# Fitting a helical minibinder to 4-oxalocrotonate tautomerase

A protein surface rich in charged side chains is already well served by water, and a binder has to compensate for whatever water it displaces. That was the problem at this site on 4-oxalocrotonate tautomerase, a stretch of helices and loops where acids and bases lay interspersed with nonpolar groups.

Target sequence: MPRVKIDIRVGRSEEHKMNLLAAVHDALVESIKIPDDDRIQILHEHKKSNFEVPPNKTELFTIIEITLFSGRSVEAKRSLYRTITEKLEPLGIMKQDIMIILLEPTMENWGIRGLPASEINLGFKIDV

Starting binder, 83 residues: GLERRERHLEYVVRRTRREIRMGERYAKELRAAGAPEDAEIIAFVEAAVVRNRAKLQRLIAELAEVERRVAAGEGDDGDDEIH

Predicted starting complex, target first:
């Protein structure tokens, strides 16, 4: 059940933004094998004065924060970072403009339908 | 199992085709705009499309092999992945 938050500056086309959201989701499906309908993503656009871009980044600086269940292998994470980078290339977003932050709360720190996730059966494995 | 891997590959193939179309459209739009500062981005996007086309060919071959194995009755219920 990954949750994705993407932070960018205003000014990208609607098609670009739709494709950005799809690329990140498709990377999760491809690299960590989530179901393709397991898609929870929020895109935040910021006016330029509210989104500082470091000197070595461009207007396409993109910050991707992914919260997912803990327990995935280092190799799965490495594949995820690479796959996201590769899927953003057709959008013109170069690797130097991509920052990925992975958050891995333990199962009891996910509140799902009013219960800790550690207490419910979600019907999938995390051993990828 | 082979059937789960088959469904996964079908999805990834479909999405890779979409990525190629998206990159091709974007590169075409940038070339039509003709801004000199876009030259590096155009080359980058076109290179990504070439890599995606090569990836797609490998995925199609892999999917065809998985489809053949399922049709041949090799689809036991094992969920083991090849590493």
């Amino acid at each position: 059940m990954p949750r994705v938050k993407i932070d960018i500056r205003v000014g990208r086309s609607e098609e670009h933004k739709m494709n950005l959201l799809a690329a990140v989701h498709d990377a999760l499906v491809e690299s960590i094998k989530i179901p393709d309908d397991d898609r929870i993503q929020i895109l935040h656009e910021h006016k330029k004065s509210n989104f500082e871009v470091p000197p070595n980044k461009t207007e396409l600086f993109t910050i991707i924060e992914i919260t997912l269940f803990s327990g995935r292998s280092v190799e799965a994470k490495r594949s995820l970072y690479r796959t996201i980078t590769e899927k953003l290339e057709p959008l013109g977003i170069m690797k130097q403009d991509i920052m990925i932050i992975l958050l891995e709360p333990t199962m009891e720190n996910w509140g799902i339908r009013g219960l800790p996730a550690s207490e419910i059966n979600l019907g999938f494995k995390i051993d990828v | 199992g082979l059937e789960r891997r088959e469904r996964h590959l079908e999805y990834v193939v479909r999405r890779t085709r979409r990525e190629i179309r998206m990159g091709e459209r974007y590169a075409k739009e940038l070339r039509a705009a003709g801004a000199p500062e876009d030259a590096e981005i155009i080359a980058f996007v076109e290179a990504a499309v070439v890599r995606n086309r090569a990836k797609l060919q490998r995925l199609i071959a892999e999917l065809a092999e998985v489809e053949r194995r399922v049709a041949a009755g090799e689809g036991d219920d094992g969920d083991d992945e090849i590493h």

All structures and outcomes here were computed, not measured. Each design was made from the template, meaning the best design up to that point. The starting binder served as the first template, although it could not be placed reliably on the target.

## 1. Positions 26 and 45

After Y to W at position 26 and V to I at position 45, predicted binding was worse than the template's. The edits enlarged one side chain on each of the binder's two helices. Neither design settled into a trustworthy pose, so no contacts could explain the difference.

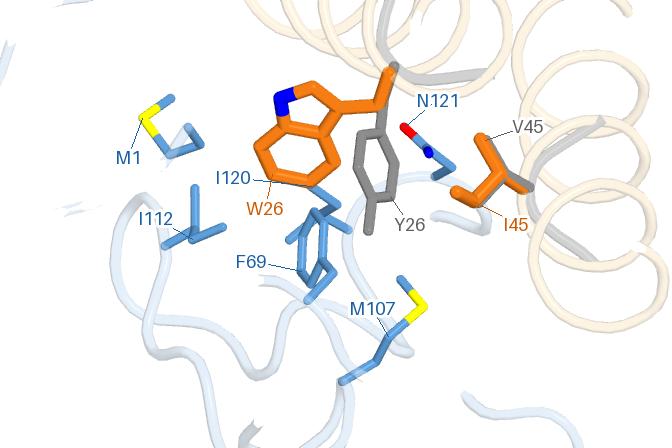
Y to W at 26 and V to I at 45, with the old binder laid onto the new pose, old side chains gray, new ones orange, and target residues including F69, M107 and I112 blue. These views use one predicted model apiece and draw its polar contacts as dashes; a bond that most other predictions lack is treated as absent in the text.

## 2. Positions 15 and 55

The design with R to E at position 15 and K to I at position 55 showed poorer predicted binding. It reversed a charge on helix 1 and removed one from helix 2. Its placement was again uncertain, leaving the cause unknown.

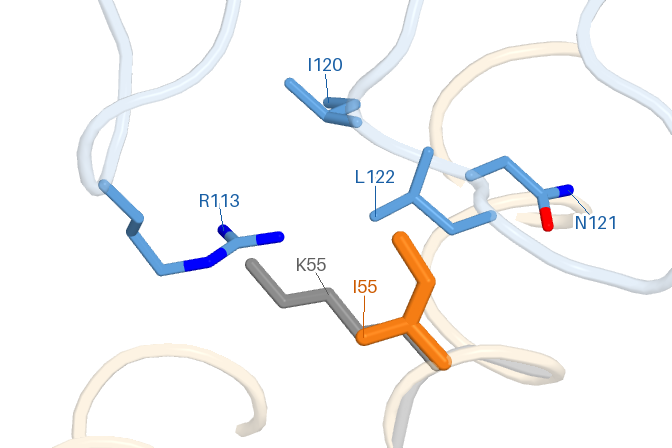
K to I at 55, with the old binder laid onto the new pose, and target R113, I120, N121 and L122.

## 3. Positions 15 and 22

Introduced together, R to A at position 15 and M to I at position 22 were a large improvement for predicted binding. A definite pose emerged, in which helix 1 rested A15 against target D26 and I22 against target N19 and P90. The small alanine may have let the helix approach more closely, but neither edit was tested alone. Both were carried forward in the new template.

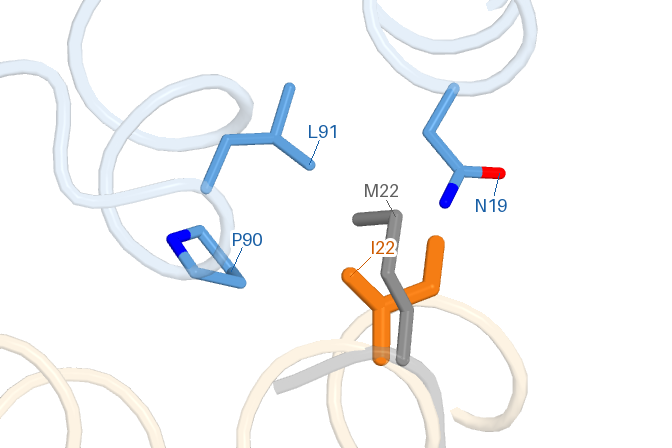
M to I at 22, with target N19, P90 and L91.

## 4. Positions 25 and 26

In the model, R to N at position 25 and Y to W at position 26 appeared to leave the binder far worse at binding. On helix 1, R25 had formed a salt bridge with target E15, whereas the shorter, neutral asparagine found no lasting partner. Binder Y26 had leaned on target L91, but tryptophan only grazed P90 and L91. Binder V45 also lost its contact with target P90. Either edit could have been responsible.

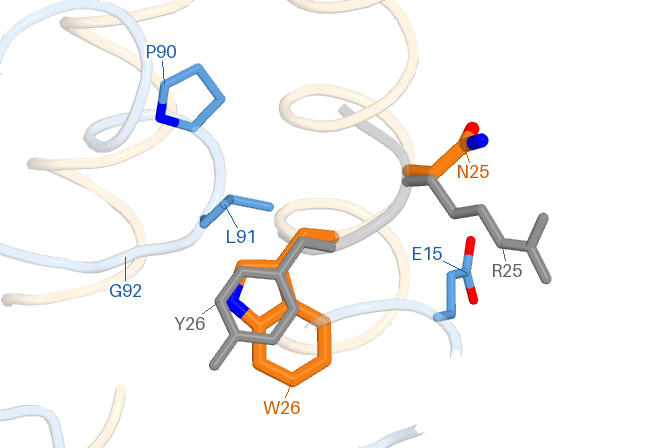
R to N at 25 and Y to W at 26, with target E15, P90, L91 and G92.

## 5. Position 40

Computed binding after E to W at position 40 fell far below the template's. On helix 2, E40 had only brushed target M94, and the tryptophan packed against it. An indole beside a methionine is usually a comfortable pairing, so the contacts did not explain the loss.

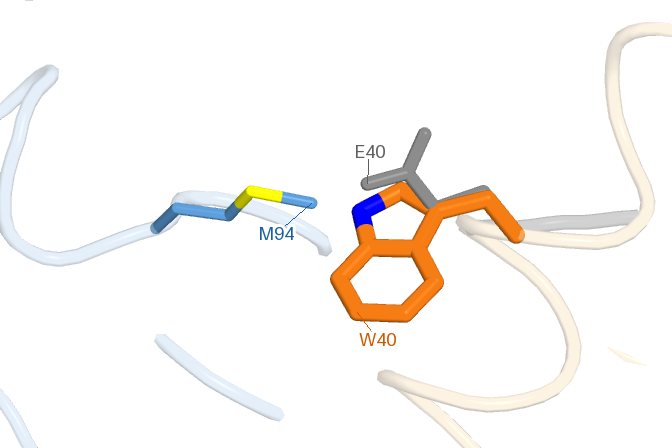
E to W at 40, with target M94.

## 6. Positions 23 and 81

The design carrying G to W at position 23 and E to W at position 81 showed much poorer predicted binding, and its pose became unreliable. G23 on helix 1 had sat just within reach of target P90, while E81 in the binder's terminal loop had skimmed target K125. An indole in place of glycine may have crowded the helix off the target, though the loop edit could also have contributed.

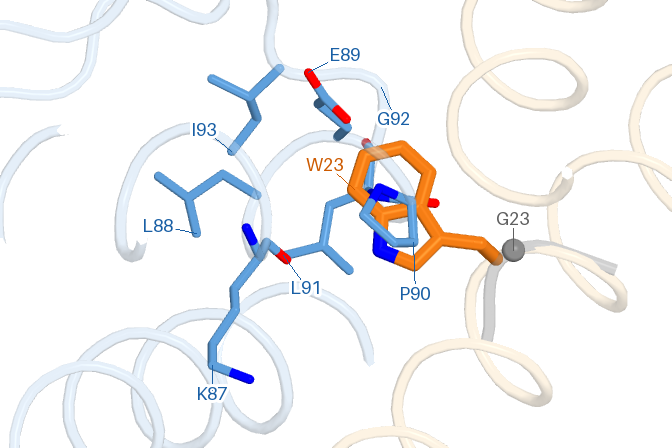
G to W at 23, laid onto the template's pose, with target residues K87 through I93.

## 7. Positions 44 and 48

Made together on helix 2, F to Y at position 44 and A to D at position 48 were a large setback for modelled binding. Binder F44 had covered target E89, G92, I93 and M94, and binder A48 had touched E89. Afterwards no dependable pose remained. Repulsion between the new aspartate and target E89 was a plausible cause, but could not be separated from the effect of the added hydroxyl.

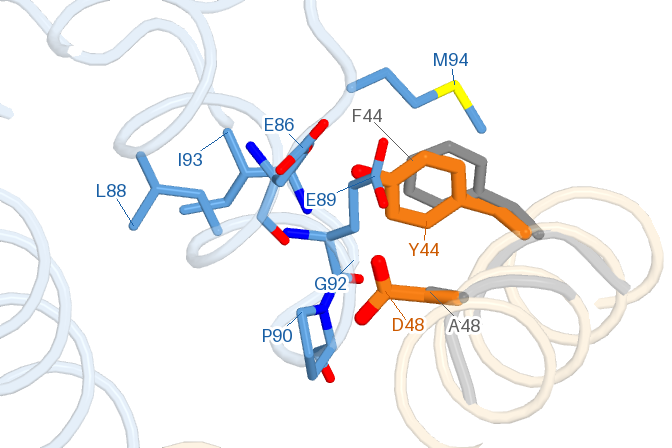
F to Y at 44 and A to D at 48, laid onto the template's pose, with target residues including E89, G92, I93 and M94.

## 8. Position 22

I to A at position 22 appeared, in the model, to leave the binder much less able to bind. Isoleucine had reached from helix 1 to target N19 and P90, while alanine made only glancing contact with N19, P90 and L91. In this template, with E19 one turn away on the binder, the larger side chain seemed to supply necessary packing.

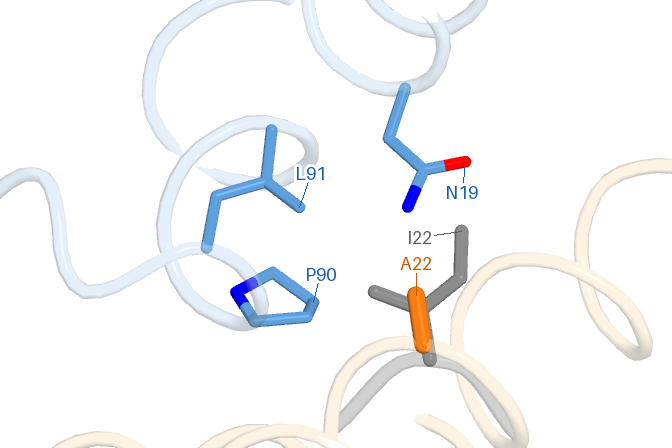
I to A at 22, with target N19, P90 and L91.

## 9. Position 44

With F to N at position 44, predicted binding was on par with the template's. Asparagine kept the contact with target M94 but gave up E89, G92 and I93. Elsewhere, binder Y26 gained target G92, binder A48 gained target P90, and binder E29 no longer lay near the like charge of target E15. These adjustments may have offset the missing ring. The template kept F44.

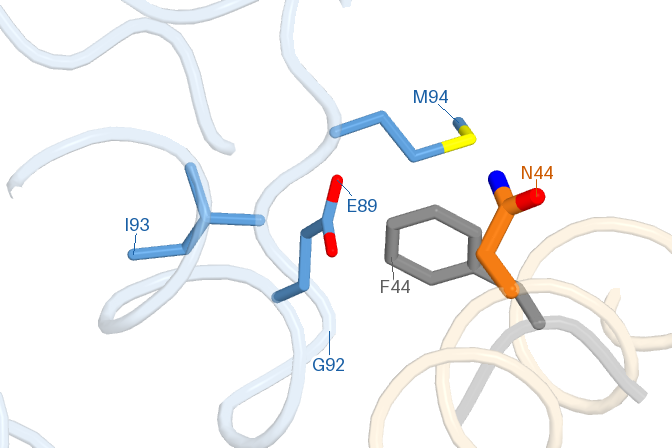
F to N at 44, with target E89, G92, I93 and M94.

## 10. Positions 19 and 55

The design combining E to R at position 19 with K to I at position 55 showed far poorer computed binding. On helix 1, E19 had paired with target K87 while lying near the acidic D26. Arginine bridged to target D26 instead and touched A23 and K87. On helix 2, K55 had paired with target E30 despite the nearby K87, and isoleucine held no consistent contact. The pose also shifted, so the new ion pair may have come at the expense of the wider fit.

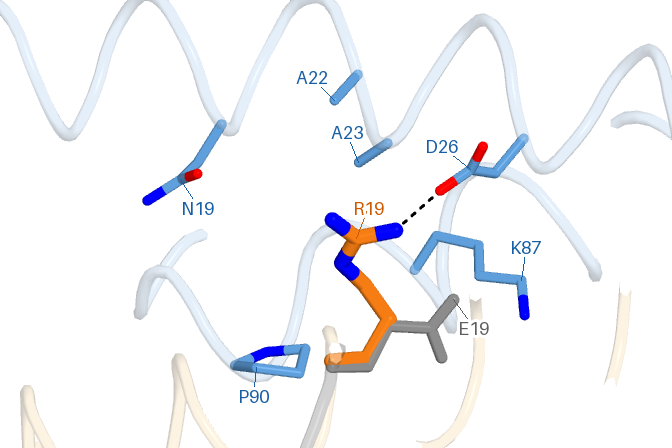
E to R at 19, with target residues including A23, D26 and K87.

## 11. Positions 19 and 22

Introduced into helix 1, E to V at position 19 and I to H at position 22 were roughly neutral for predicted binding. Valine gave up the salt bridge to target K87, escaped the like charge of D26, and lay against K87 and P90. Histidine lost isoleucine's contact with target P90, but hydrogen-bonded to N19 and touched E15 and L91. Binder A48 also reached target P90, and binder N52 and K55 made polar contacts with target E86. Gains and losses apparently balanced, and the template stayed.

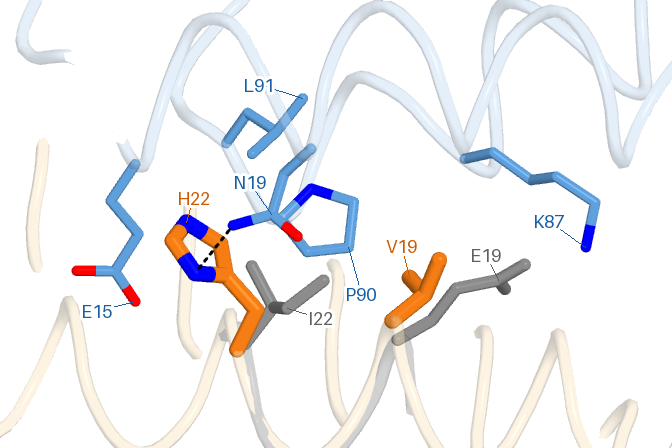
E to V at 19 and I to H at 22, with target E15, N19, K87, P90 and L91.

## 12. Position 41

In the model, I to R at position 41 left the binder better at binding the target. The isoleucine on helix 2 had rested on target G92. Arginine formed a salt bridge with target E59, and neighbouring binder E40 settled against target M94. A long, basic side chain probably suited this position because it could reach that loop's acid. R41 joined the template.

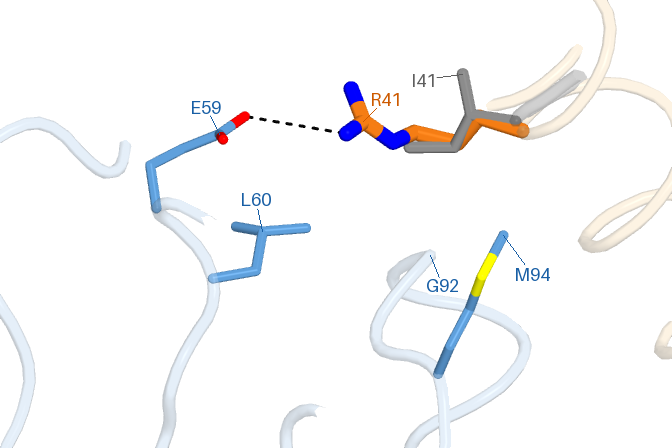
I to R at 41, with target E59, L60, G92 and M94.

## 13. Positions 18 and 51

Predicted binding after R to M at position 18 and R to Y at position 51 was far worse than the template's, with no reliable placement. R18 on helix 1 had paired with target D26, and R51 on helix 2 with target E89. Neither replacement carried a charge, so losing a salt bridge from each helix at once was a likely cause, although their shares were unresolved.

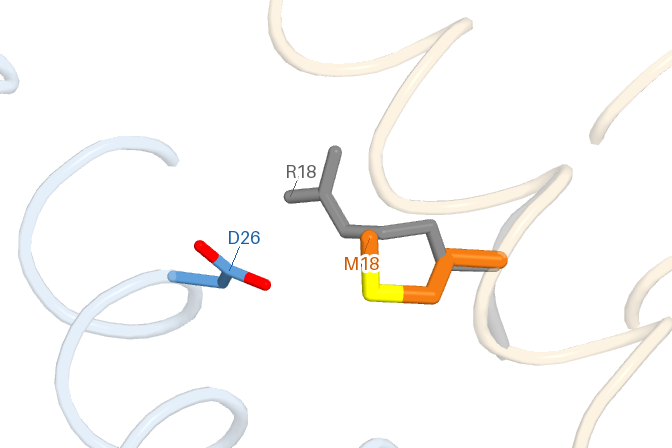
R to M at 18, laid onto the template's pose, with target D26.

## 14. Position 48

The design with A to V at position 48 showed essentially unchanged predicted binding. Valine on helix 2 kept alanine's contact with target E89 and added P90, while binder R51 gained packing and a backbone hydrogen bond at target E86. In exchange, binder E40 lost target M94 and binder F44 lost target I93. The extra bulk seemed merely to redistribute contact along the helix, and A48 was retained.

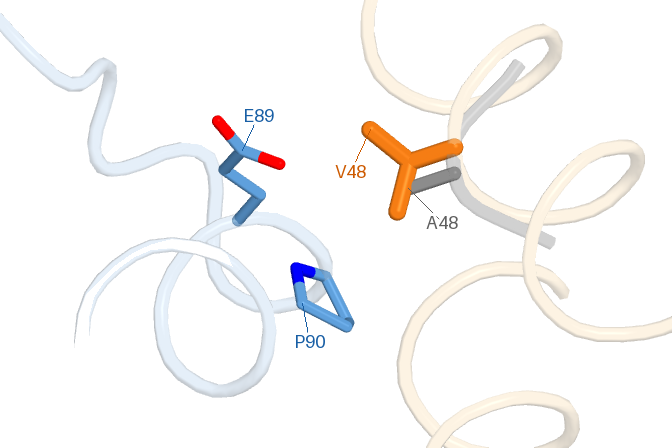
A to V at 48, with target E89 and P90.

## 15. Position 22

Introduced alone, I to L at position 22 was a setback for modelled binding. Leucine still met target N19 but no longer P90, although binder R41 picked up target G92. Since the two side chains are isomers, shape probably mattered: branching next to the backbone may have filled this template's space beside P90 better.

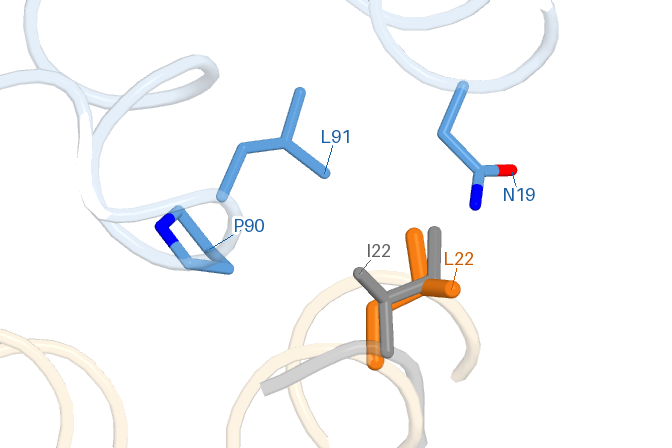
I to L at 22, with target N19, P90 and L91.

## 16. Position 40

E to D at position 40 appeared to leave the modelled binder no better or worse at binding. The shorter acid lost glutamate's contact with target M94, which suggested that this contact from helix 2 contributed little. The template kept E40.

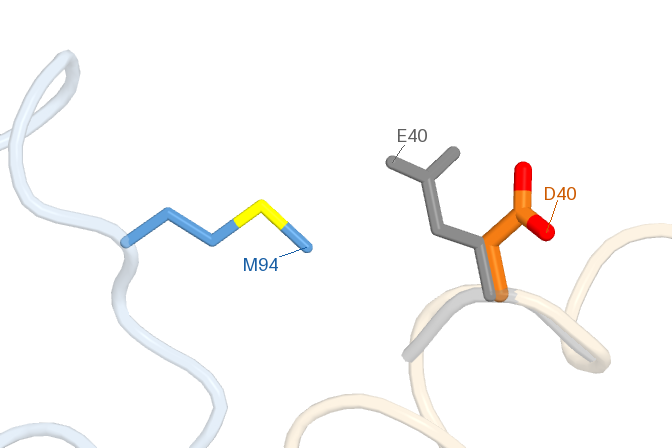
E to D at 40, with target M94.

## 17. Positions 12 and 51

After V to H at position 12 and R to H at position 51, computed binding was weaker than the template's. H12 on helix 1 lay against target E30 as valine had, but binder H8 lost its contact there. On helix 2, H51 gave up the salt bridge to target E89 and scarcely reached E86. Either disturbance could have accounted for the decline.

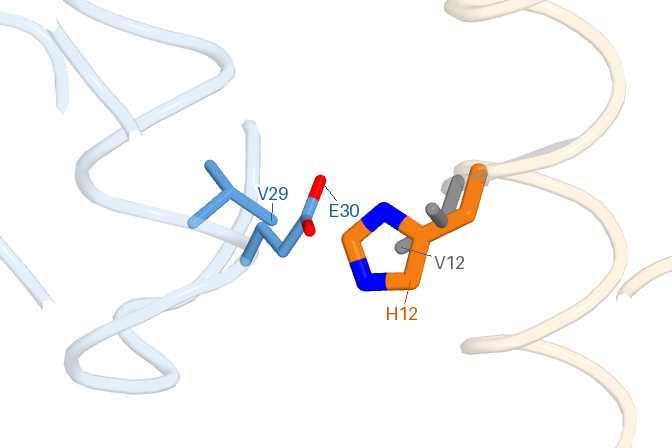
V to H at 12, with target V29 and E30.

## 18. Positions 19 and 22

The design with E to S at position 19 and I to A at position 22 showed better predicted binding. Serine only skimmed target K87 and P90, surrendering a salt bridge but removing an acid from beside target D26. Alanine kept the contact with target N19, though not P90. Binder H8 gained a hydrogen bond to the backbone of target E30, binder Y26 reached target H16, and binder R41 reached target L60, while binder E40 left target M94.

The same alanine had been very costly in design 8, on an earlier template. Shrinking both side chains may have let helix 1 seat differently, making the bulk at position 22 unnecessary. Both edits entered the template.

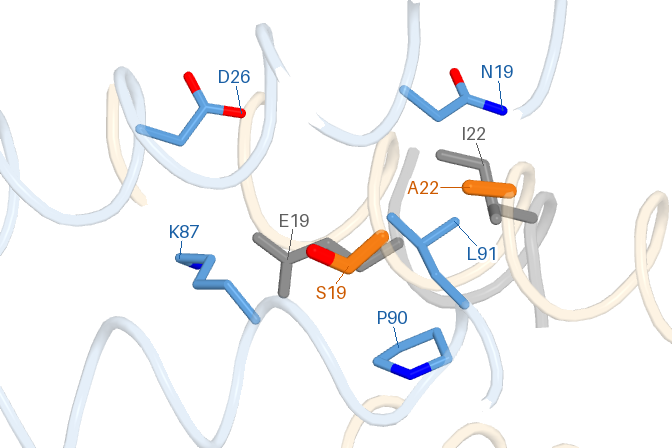
E to S at 19 and I to A at 22, with target N19, D26, K87, P90 and L91.

## 19. Positions 25 and 51

Made together, R to H at position 25 and R to N at position 51 were a neutral change for predicted binding. Histidine replaced the salt bridge to target E15 with packing, asparagine lost hold of target E89, and binder E29 gained a hydrogen bond to target S13. Both ion pairs thus seemed replaceable in this setting. Neither edit was carried forward.

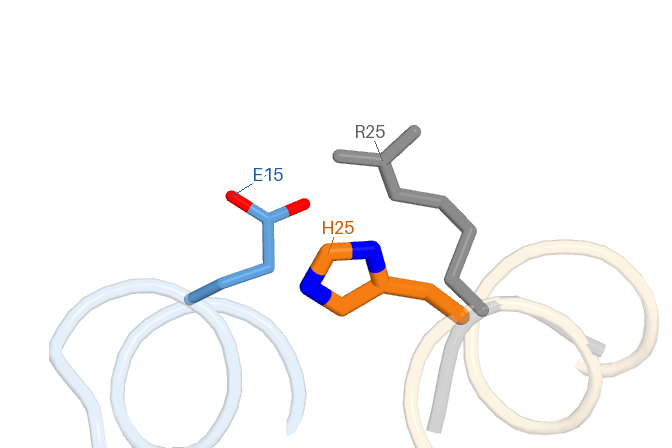
R to H at 25, with target E15.

## What the predictions favored

Design 18 was the best overall, with far better predicted binding than the start and a confidently modelled interface. It differed from the start by R to A at position 15, E to S at position 19, M to A at position 22 and I to R at position 41.

Final sequence: GLERRERHLEYVVRATRRSIRAGERYAKELRAAGAPEDAERIAFVEAAVVRNRAKLQRLIAELAEVERRVAAGEGDDGDDEIH

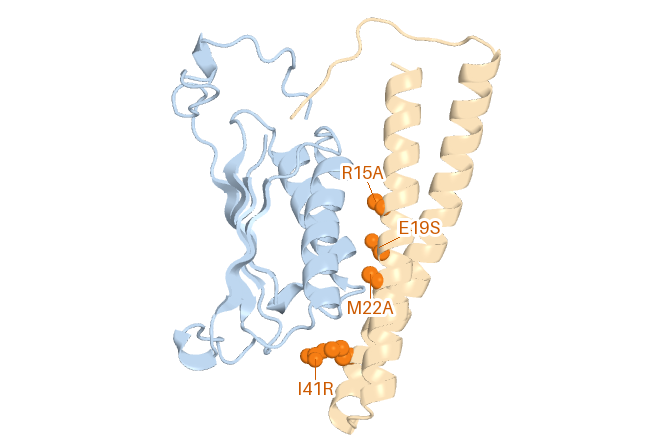
The final complex, with the target pale blue, the binder pale orange and the side chains that differ from the start as orange spheres.

The predictions favored basic side chains opposite the target's acids. Binder R18, R25, R41, R51 and K55 paired with target D26, E15, E59, E89 and E30, respectively. Only R41 was supported by a single edit. Designs from a well-placed template that lost R18 or K55 fared far worse, though each carried a second edit, while positions 25 and 51 tolerated histidine and asparagine together.

Between those charges, the favored face of helix 1 was small: A15 against target D26, and S19 together with A22. While the binder retained E19, isoleucine did better at position 22 than alanine or leucine. On either side, binder H8, Y11 and V12 met the target around D26 and E30, and binder Y26 lay on target H16 and L91. On helix 2, F44, V45 and A48 covered the target loop from E89 to M94, with asparagine tolerated at 44 and valine at 48.

The predictions argued against tryptophan at position 40 and, less certainly because the edits were paired, against tryptophan at 23 or 26, arginine at 19 and an acid at 48. They favored choosing neighbouring side chains together, since an added contact did not reliably improve computed binding.